# Substitutions at the interface of a nanobody and a Zymomonas copper ion binding protein

The target is a copper ion binding protein from Zymomonas, or possibly one domain of it. The binding site spans two helices and their neighboring loops, and the binder is a nanobody of 118 residues.

Target sequence: MTRLIIQVDGMHCEHCVKAIENGLGQLDGITEVKVSLKNKAVTVDYSAEKITEEAIRKEIEDLGYEVQG

Starting nanobody: QVQLVESGGGLVQAGGSLRLSCAASGFTDRIAIMAWFRRAPGKEREFVAAIIVSSDFAFYTDSVKGRFTISRDHAKNTVSLQMNSLRPEDTAVYYCATRVKGVPDDYWGQGTRVTVSA

Folding the sequences together gives this model.
């Protein structure tokens, strides 16, 4: 199990949190998703054998948010 | 820019149904999320439902789950909210909102009023 913390811009409101949590949470290999509006960060616990860090970053961008690193 | 126009609001008795519609125009090919929010008199605006455009995955606030259904047409320019088993506490102005890729702020419609009488 691997933990990834991603800095994300554009998260300004309640549906941003729910969109990211639900959008990532439905991907195979994701164990837990936590969004911090205060820290502008998304924390993801995942199985590296099922999903890559790059796929997680891409999903956040496909939801309309900007990944910073 | 994206412009959003809501329609379908009105007066309905408790237990009844309404279907809200939101038409999007402008730069609609970059819309990532389409959503509904509502504001009851004297309260803060609250999330109701959203649909993720890339996957058609829909999600809802707990109080409406099982009663409301969000959907998109195939053209990606219209989102609907089917509201069943309406209750007086669903009375609010309902707003359509979108998240657009590359734009930091969401776009909002002017709202459509829904009144549910006992």
């Amino acid at each position: 199990m691997t933990r990834l913390i991603i800095q994300v811009d554009g998260m300004h409101c309640e549906h941003c949190v729910k969109a990211i949590e639900n959008g990532l949470g439905q991907l195979d290999g994701i164990t837990e998703v936590k969004v911090s509006l205060k820290n502008k960060a998304v924390t993801v616990d995942y199985s590296a054998e099922k999903i890559t860090e790059e796929a997680i970053r891409k999903e956040i961008e496909d939801l309309g948010y900007e990944v910073q690193g | 820019q994206v412009q959003l126009v809501e329609s379908g609001g009105g007066l309905v008795q408790a237990g009844g149904s309404l279907r809200l519609s939101c038409a999007a125009s402008g730069f609609t090919d970059r819309i990532a999320i389409m959503a509904w929010f509502r504001r009851a008199p004297g309260k803060e605006r609250e999330f109701v439902a959203a649909i993720i455009v890339s996957s058609d995955f829909a999600f809802y606030t707990d109080s409406v789950k099982g009663r409301f259904t969000i959907s998109r047409d195939h053209a990606k320019n219209t989102v609907s909210l089917q509201m069943n088993s309406l209750r007086p506490e669903d009375t609010a102005v309902y707003y359509c909102a979108t998240r657009v890729k590359g734009v930091p702020d969401d776009y909002w419609g002017q709202g459509t009023r829904v009144t549910v009488s006992a």

All structures and binding effects described here are computed, and none has been measured. Numbering runs sequentially along each chain rather than by an antibody scheme, and residues belong to the nanobody unless assigned to the target. Each design is compared with its parent sequence, the best obtained so far.

## CDR1 and CDR2 against the helices

The first design is I33Y/F59I. Ile33 in CDR1 grazes target His15, Ala19, Leu63 and Tyr65, while Phe59 in CDR2 rests on target Lys18, Ala19 and Asn22. The pair is predicted to bind worse. No reliable pose emerges, so crowding by tyrosine cannot be distinguished from loss of the phenyl ring.

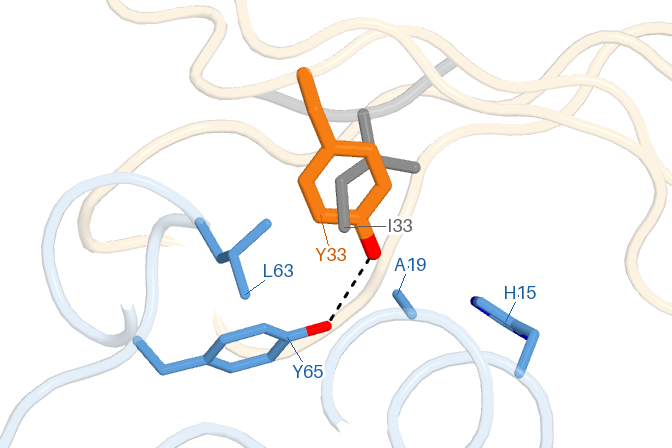
I33Y is shown with the old side chain in gray, the new one in orange, and target His15, Ala19, Leu63 and Tyr65 in blue. Dashes in these pictures mark polar contacts in a single prediction; some don't hold up in repeat predictions, and the text doesn't count them.

S55H replaces a CDR2 serine that just reaches target Gln26. It is predicted to be neutral and is not kept. His55 hydrogen bonds to target Glu59, perhaps gaining no more than it costs to displace water.

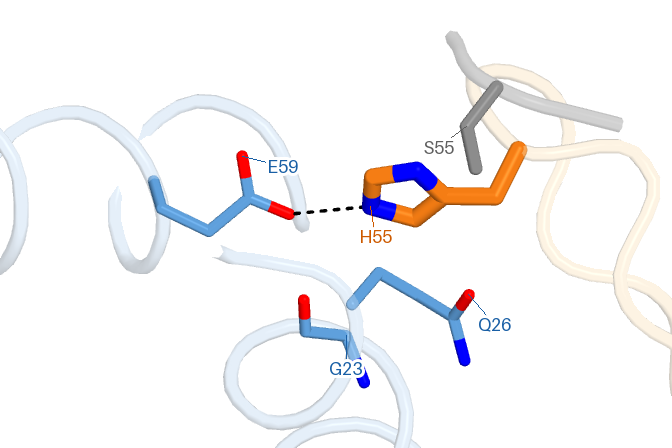
S55H is shown with target Gly23, Gln26 and Glu59.

F57R removes a CDR2 ring lying against target Asn22 and Gln26. This design is predicted to bind better and becomes the parent sequence. Arg57 hydrogen bonds to the target Gly23 backbone, lies along target Leu27 and forms a salt bridge with target Glu59. Its long stem and charged tip probably suit this mixed surface. The pose also shifts: Phe47, Ile52 and Phe59 gain contacts with target Asn22, Asp62 and Gly23, respectively, while Ala32, Phe59 and Lys101 ease away from target Leu63, Lys18 and Asp62.

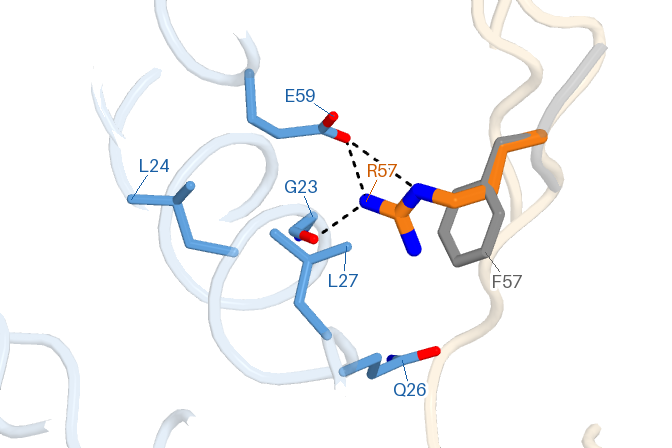
F57R is shown with target Gly23, Gln26, Leu27 and Glu59, the old binder superposed on the new pose.

## CDR3, the target loops and the adjoining helices

In R99K/P104K, the outgoing arginine hydrogen bonds to the backbone of target Gly10 and Gly64 and contacts target Tyr65, while the proline brushes target His12. Predicted binding is about the same, and neither substitution is kept. Lys99 rests on target Gly64 and Tyr65 without the hydrogen bonds, and Lys104 lies against target His12, so a loss may offset a gain.

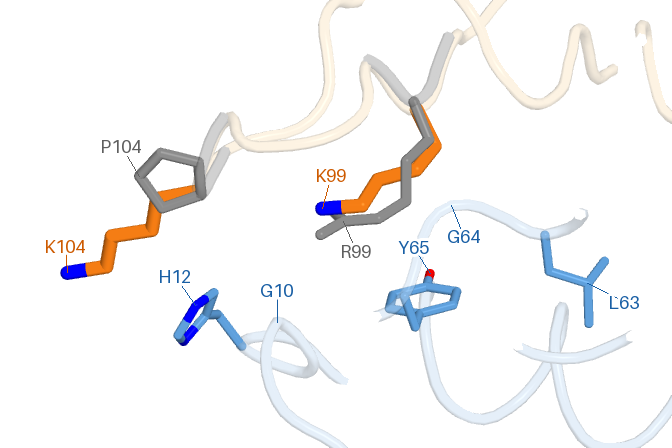
R99K/P104K is shown with target Gly10, His12, Gly64 and Tyr65.

S54R/D106F replaces a CDR2 serine that grazes target Asp62 and a CDR3 aspartate that hydrogen bonds to target His15. The combination is computed to be favorable, and both substitutions are carried forward. Arg54 forms a salt bridge with target Asp62, Phe106 covers target His15 and Cys16, and Pro104 settles against target His12. Charge pairing and nonpolar burial could each contribute.

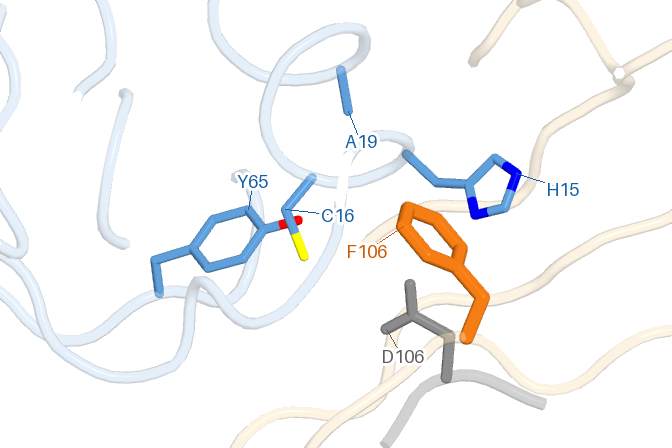
D106F is shown with target His15, Cys16, Ala19 and Tyr65.

I33S/R54G alters Ile33, which leans on target Leu63, and Arg54, the partner of target Asp62. The result is predicted to be neutral, leaving the parent sequence in place. Gly54 makes no lasting contact, but Ser33 still touches target Leu63 and hydrogen bonds to its backbone. Framework Phe47 also reaches target Ala19 and Asp105 bonds to target His12, gains that may balance the lost salt bridge.

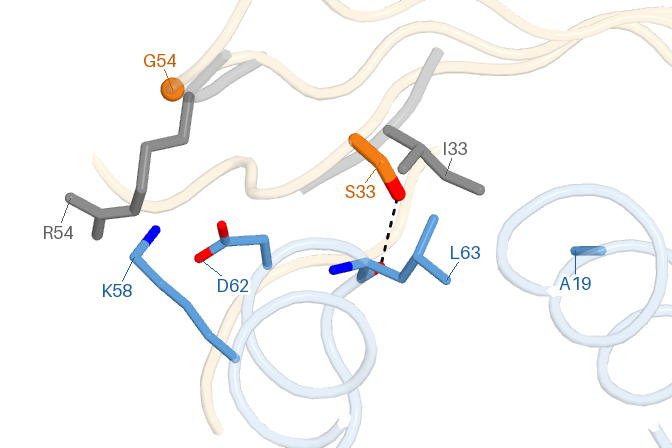
I33S/R54G is shown with target Ala19, Lys58, Asp62 and Leu63.

I33K/F59Y changes two residues that meet target Leu63, with Phe59 also covering target Asn22 and Gly23. It is predicted to bind far worse and yields no dependable pose. A buried charge or an ill-fitting hydroxyl could be responsible, but there are no contacts to judge by.

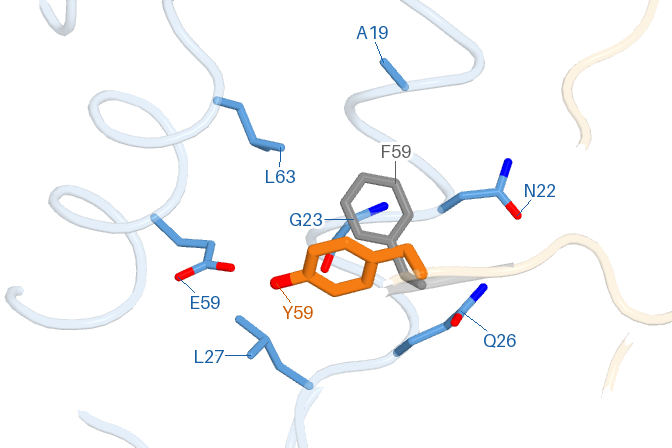
F59Y is superposed on the parent pose, near target Asn22, Gly23 and Leu63.

F106L exchanges the ring over target His15 and Cys16 for a branched side chain. The substitution is predicted to be deleterious. Leu106 only skims those residues, and the links from Arg99 to target Gly10 and from Lys101 to target Glu61 disappear. Hydrophobicity alone seems insufficient without the reach and flat face of a ring.

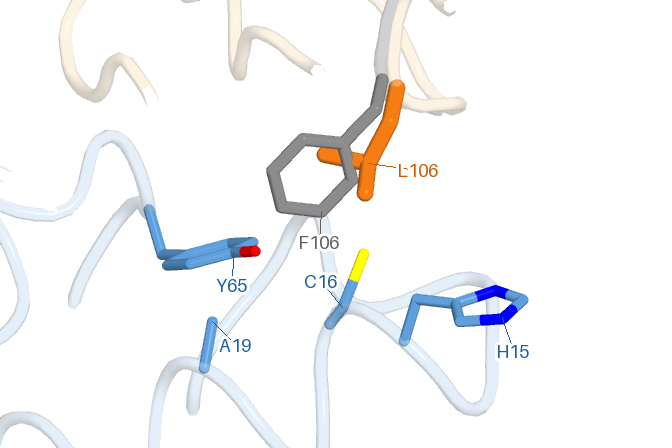
F106L is shown with target His15, Cys16, Ala19 and Tyr65.

## Backbone and acidic groups across the site

R57K/R99N replaces Arg57, which engages target Gly23, Leu27 and Glu59, and Arg99, which bridges target Gly10 and Gly64. The pair is computed to be strongly unfavorable. Lys57 retains only the salt bridge, while Asn99 bonds instead to target Tyr65 and the target Leu63 backbone. Neither appears to reproduce the way arginine presents several hydrogen bond donors at long reach, although their separate costs are unknown.

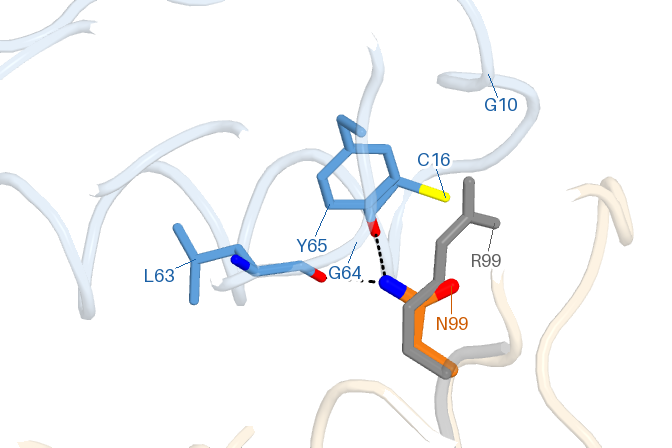
R99N is shown with target Gly10, Leu63, Gly64 and Tyr65.

In S55N/R57V, Ser55 has no persistent partner, whereas Arg57 spans target Gly23, Leu27 and Glu59. This design is predicted to bind far worse and cannot be placed with confidence. Since position 55 tolerates histidine in the starting sequence, the short, uncharged valine is the likelier cause.

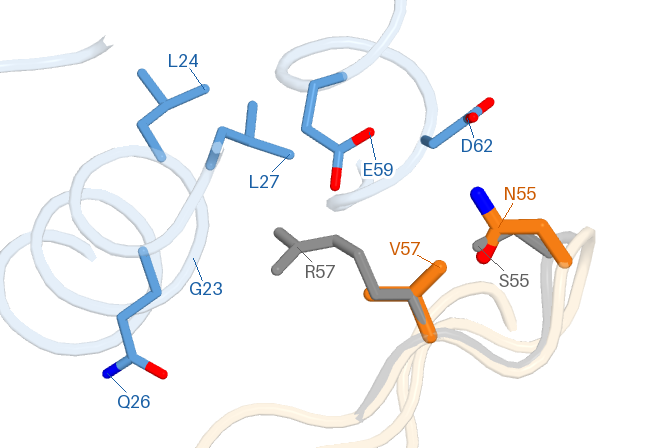
S55N/R57V is superposed on the parent pose, near target Gly23, Leu27, Glu59 and Asp62.

I33S/P104K replaces the isoleucine against target Leu63 and the proline against target His12. The combination is predicted to be beneficial and enters the parent sequence. Ser33 again bonds to the target Leu63 backbone. Lys104 pairs with target Asp9, lies along target Gly10 and His12, and bonds to that histidine through its own backbone. Phe47 gains target Ala19, while Lys101 loses target Glu61. In the earlier neutral pairs, removal of an arginine may have masked a benefit from either substitution.

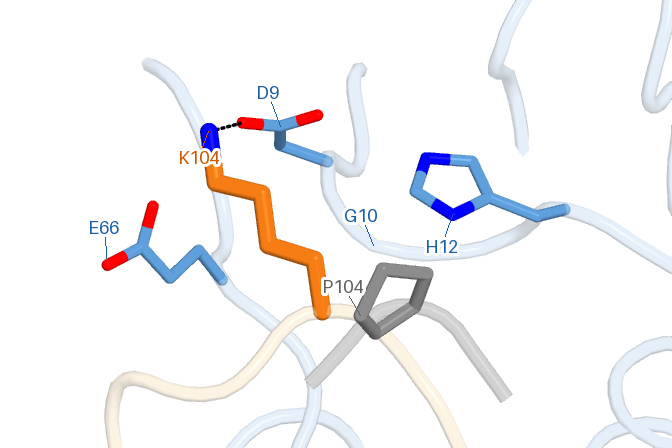
P104K is shown with target Asp9, Gly10, His12 and Glu66.

## The surface from target His15 to Leu63

F106D restores aspartate where phenylalanine covers target His15 and Cys16. The reversion is predicted to bind worse. Asp106 recovers its hydrogen bond to target His15, but framework Arg45 leaves that residue, and Lys104 leaves target Asp9 and Gly10. Together with the leucine result, this suggests that the patch prefers an aromatic ring.

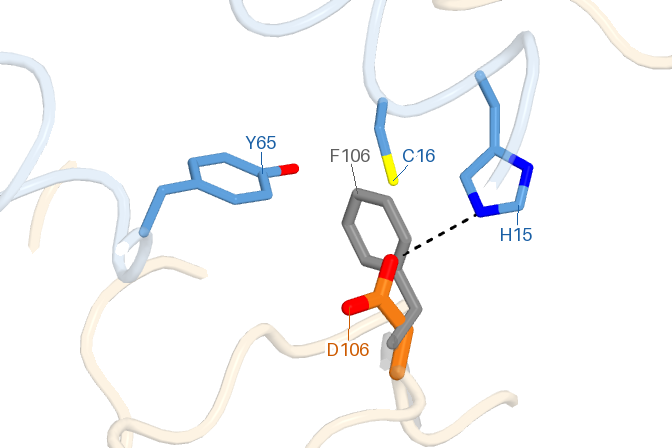
F106D is shown with target His15, Cys16 and Tyr65.

F59S/V103Y changes the ring on target Asn22, Gly23 and Leu63, along with a CDR3 valine that lacks a stable contact. It is computed to be unfavorable. Ser59 touches target Gln26 instead, Tyr103 finds no regular partner, and Arg57 loses its bond to target Gly23. The missing ring is the probable cause, as it may both cover the helices and help position Arg57.

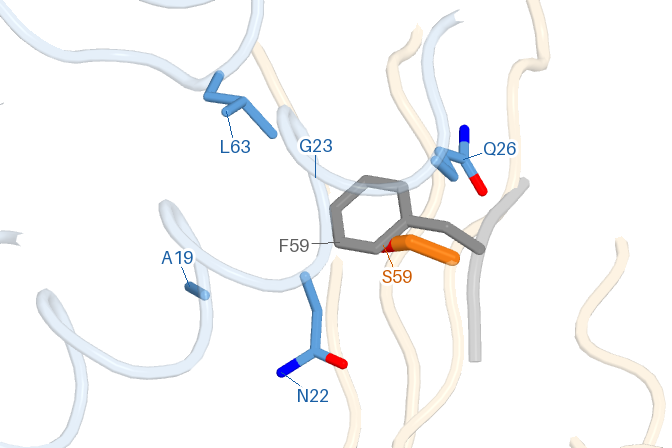
F59S is shown with target Asn22, Gly23, Gln26 and Leu63.

S33L replaces the serine bonded to the target Leu63 backbone. Computed binding is essentially unchanged, and serine stays. Leu33 touches the same residue without the hydrogen bond, so nonpolar contact may compensate. Lys104 also loses its salt bridge to target Asp9, at no evident net cost.

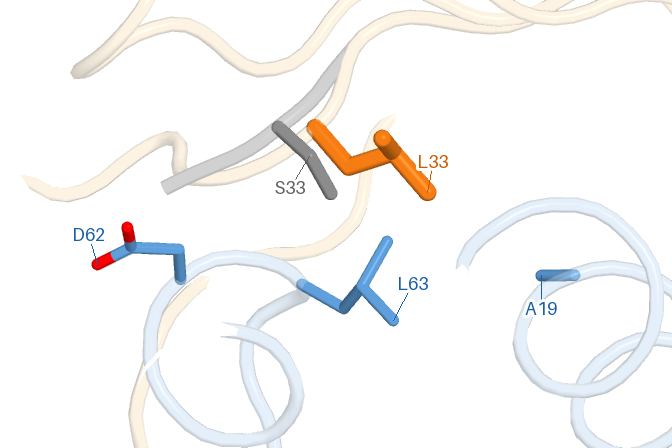
S33L is shown with target Ala19, Asp62 and Leu63.

S33I/D105N alters that same serine on target Leu63, together with Asp105, which hydrogen bonds to target His12. The pair is predicted to be deleterious. Ile33 keeps only nonpolar contact, Asn105 scarcely reaches the histidine, and Lys104 parts from target Asp9. Because S33L tolerates similar losses, the weakened histidine contact is a plausible, though unisolated, cause.

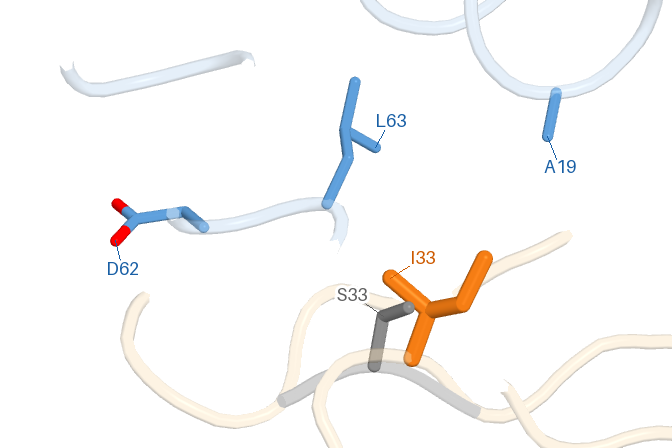
S33I is shown with target Ala19, Asp62 and Leu63.

In A32M/R57H, Ala32 of CDR1 skims target Asp62, Leu63 and Gly64, while Arg57 holds target Gly23, Leu27 and Glu59. The design is predicted to bind far worse. Met32 rests on target Asp62 and Gly64, but His57 forms neither the salt bridge nor the backbone bond, probably because it is shorter and mostly uncharged.

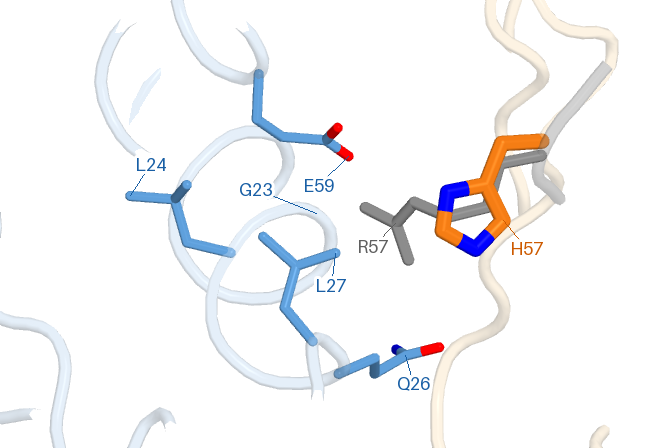
R57H is shown with target Gly23, Leu27 and Glu59.

## CDR3 beside target Gly10 and His12

V103S replaces a valine with no consistent target contact. It is predicted to be neutral and is not retained. Ser103 only brushes target Gly10, as suits a peripheral position. Lys104 again loses target Asp9 and Gly10, suggesting that these contacts are dispensable.

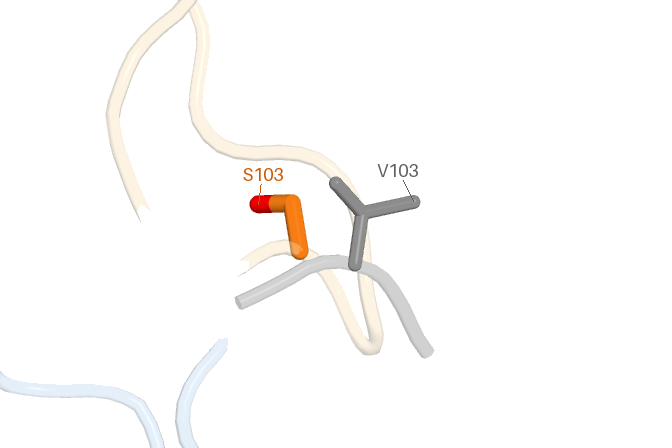
V103S is shown with no target residue near enough to draw.

R99L/D105E alters the arginine bonded to target Gly10 and Gly64 and the aspartate bonded to target His12. The effect is computed to be unfavorable. Leu99 lies against target Gly64 and Tyr65 but has no side-chain donor, and the longer Glu105 holds no steady contact. Lost hydrogen bonds at either position could explain the result.

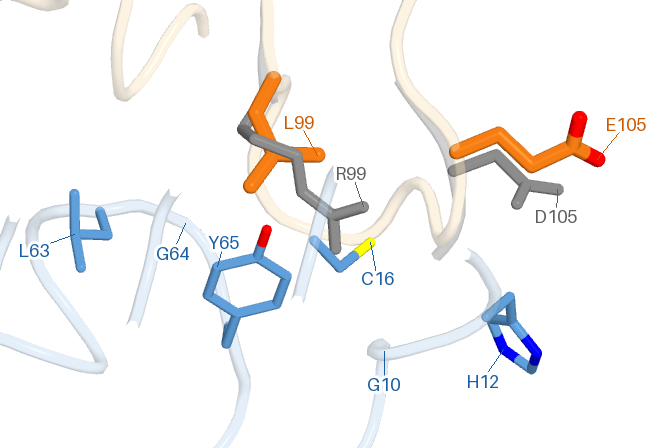
R99L/D105E is shown with target Gly10, His12, Gly64 and Tyr65.

F59L/R99W replaces the phenylalanine on target Asn22, Gly23 and Leu63 and the arginine among target Gly10, Gly64 and Tyr65. It is predicted to be strongly deleterious. Without a trustworthy pose, reduced coverage by leucine and crowding by tryptophan remain conjectures.

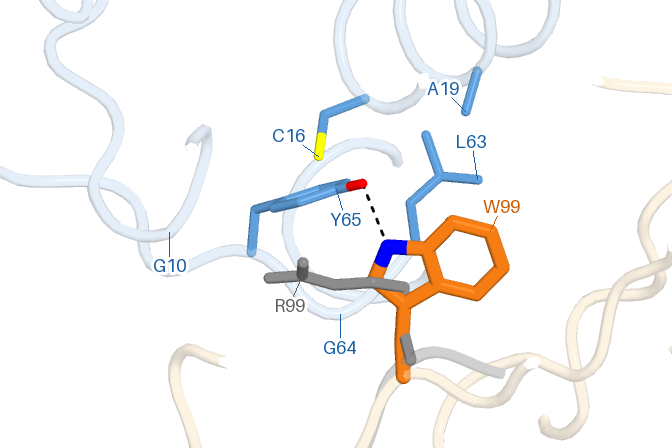
R99W is shown with target Gly10, Leu63, Gly64 and Tyr65.

## The interface as a whole

The best design carries I33S/S54R/F57R/P104K/D106F. It is predicted to bind far better than the starting nanobody, with moderate confidence in the modelled interface.

Final sequence: QVQLVESGGGLVQAGGSLRLSCAASGFTDRIASMAWFRRAPGKEREFVAAIIVRSDRAFYTDSVKGRFTISRDHAKNTVSLQMNSLRPEDTAVYYCATRVKGVKDFYWGQGTRVTVSA

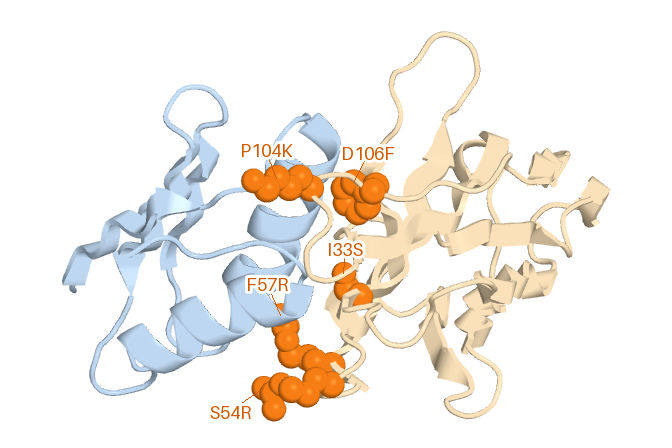
The final complex is shown with the target in pale blue, the nanobody in pale orange and the substituted side chains as orange spheres.

The predictions favor arginine at position 57, where it reaches both the target Gly23 backbone and target Glu59, and phenylalanine at 106, over target His15 and Cys16. Single substitutions support both preferences. Paired substitutions suggest keeping Phe59 against the helices, Arg99 between target Gly10 and Gly64, and Asp105 beside target His12. Framework Phe37, Arg45 and Trp108 surround target His15, and Phe47 covers target Ala19 and Asn22, although their importance is untested.

Arg54 and Lys104 suit the acidic target residues Asp62 and Asp9, but neither salt bridge appears essential. Position 33 accepts serine or an aliphatic residue against target Leu63, and positions 55 and 103 seem permissive. The predictions disfavor designs that shorten Arg57, replace Phe59 or Phe106, put an uncharged residue at 99, or place lysine or tyrosine at 33. Overall, they favor aromatic cover on the helices, flanked by long basic side chains that reach the target's backbone and carboxylates.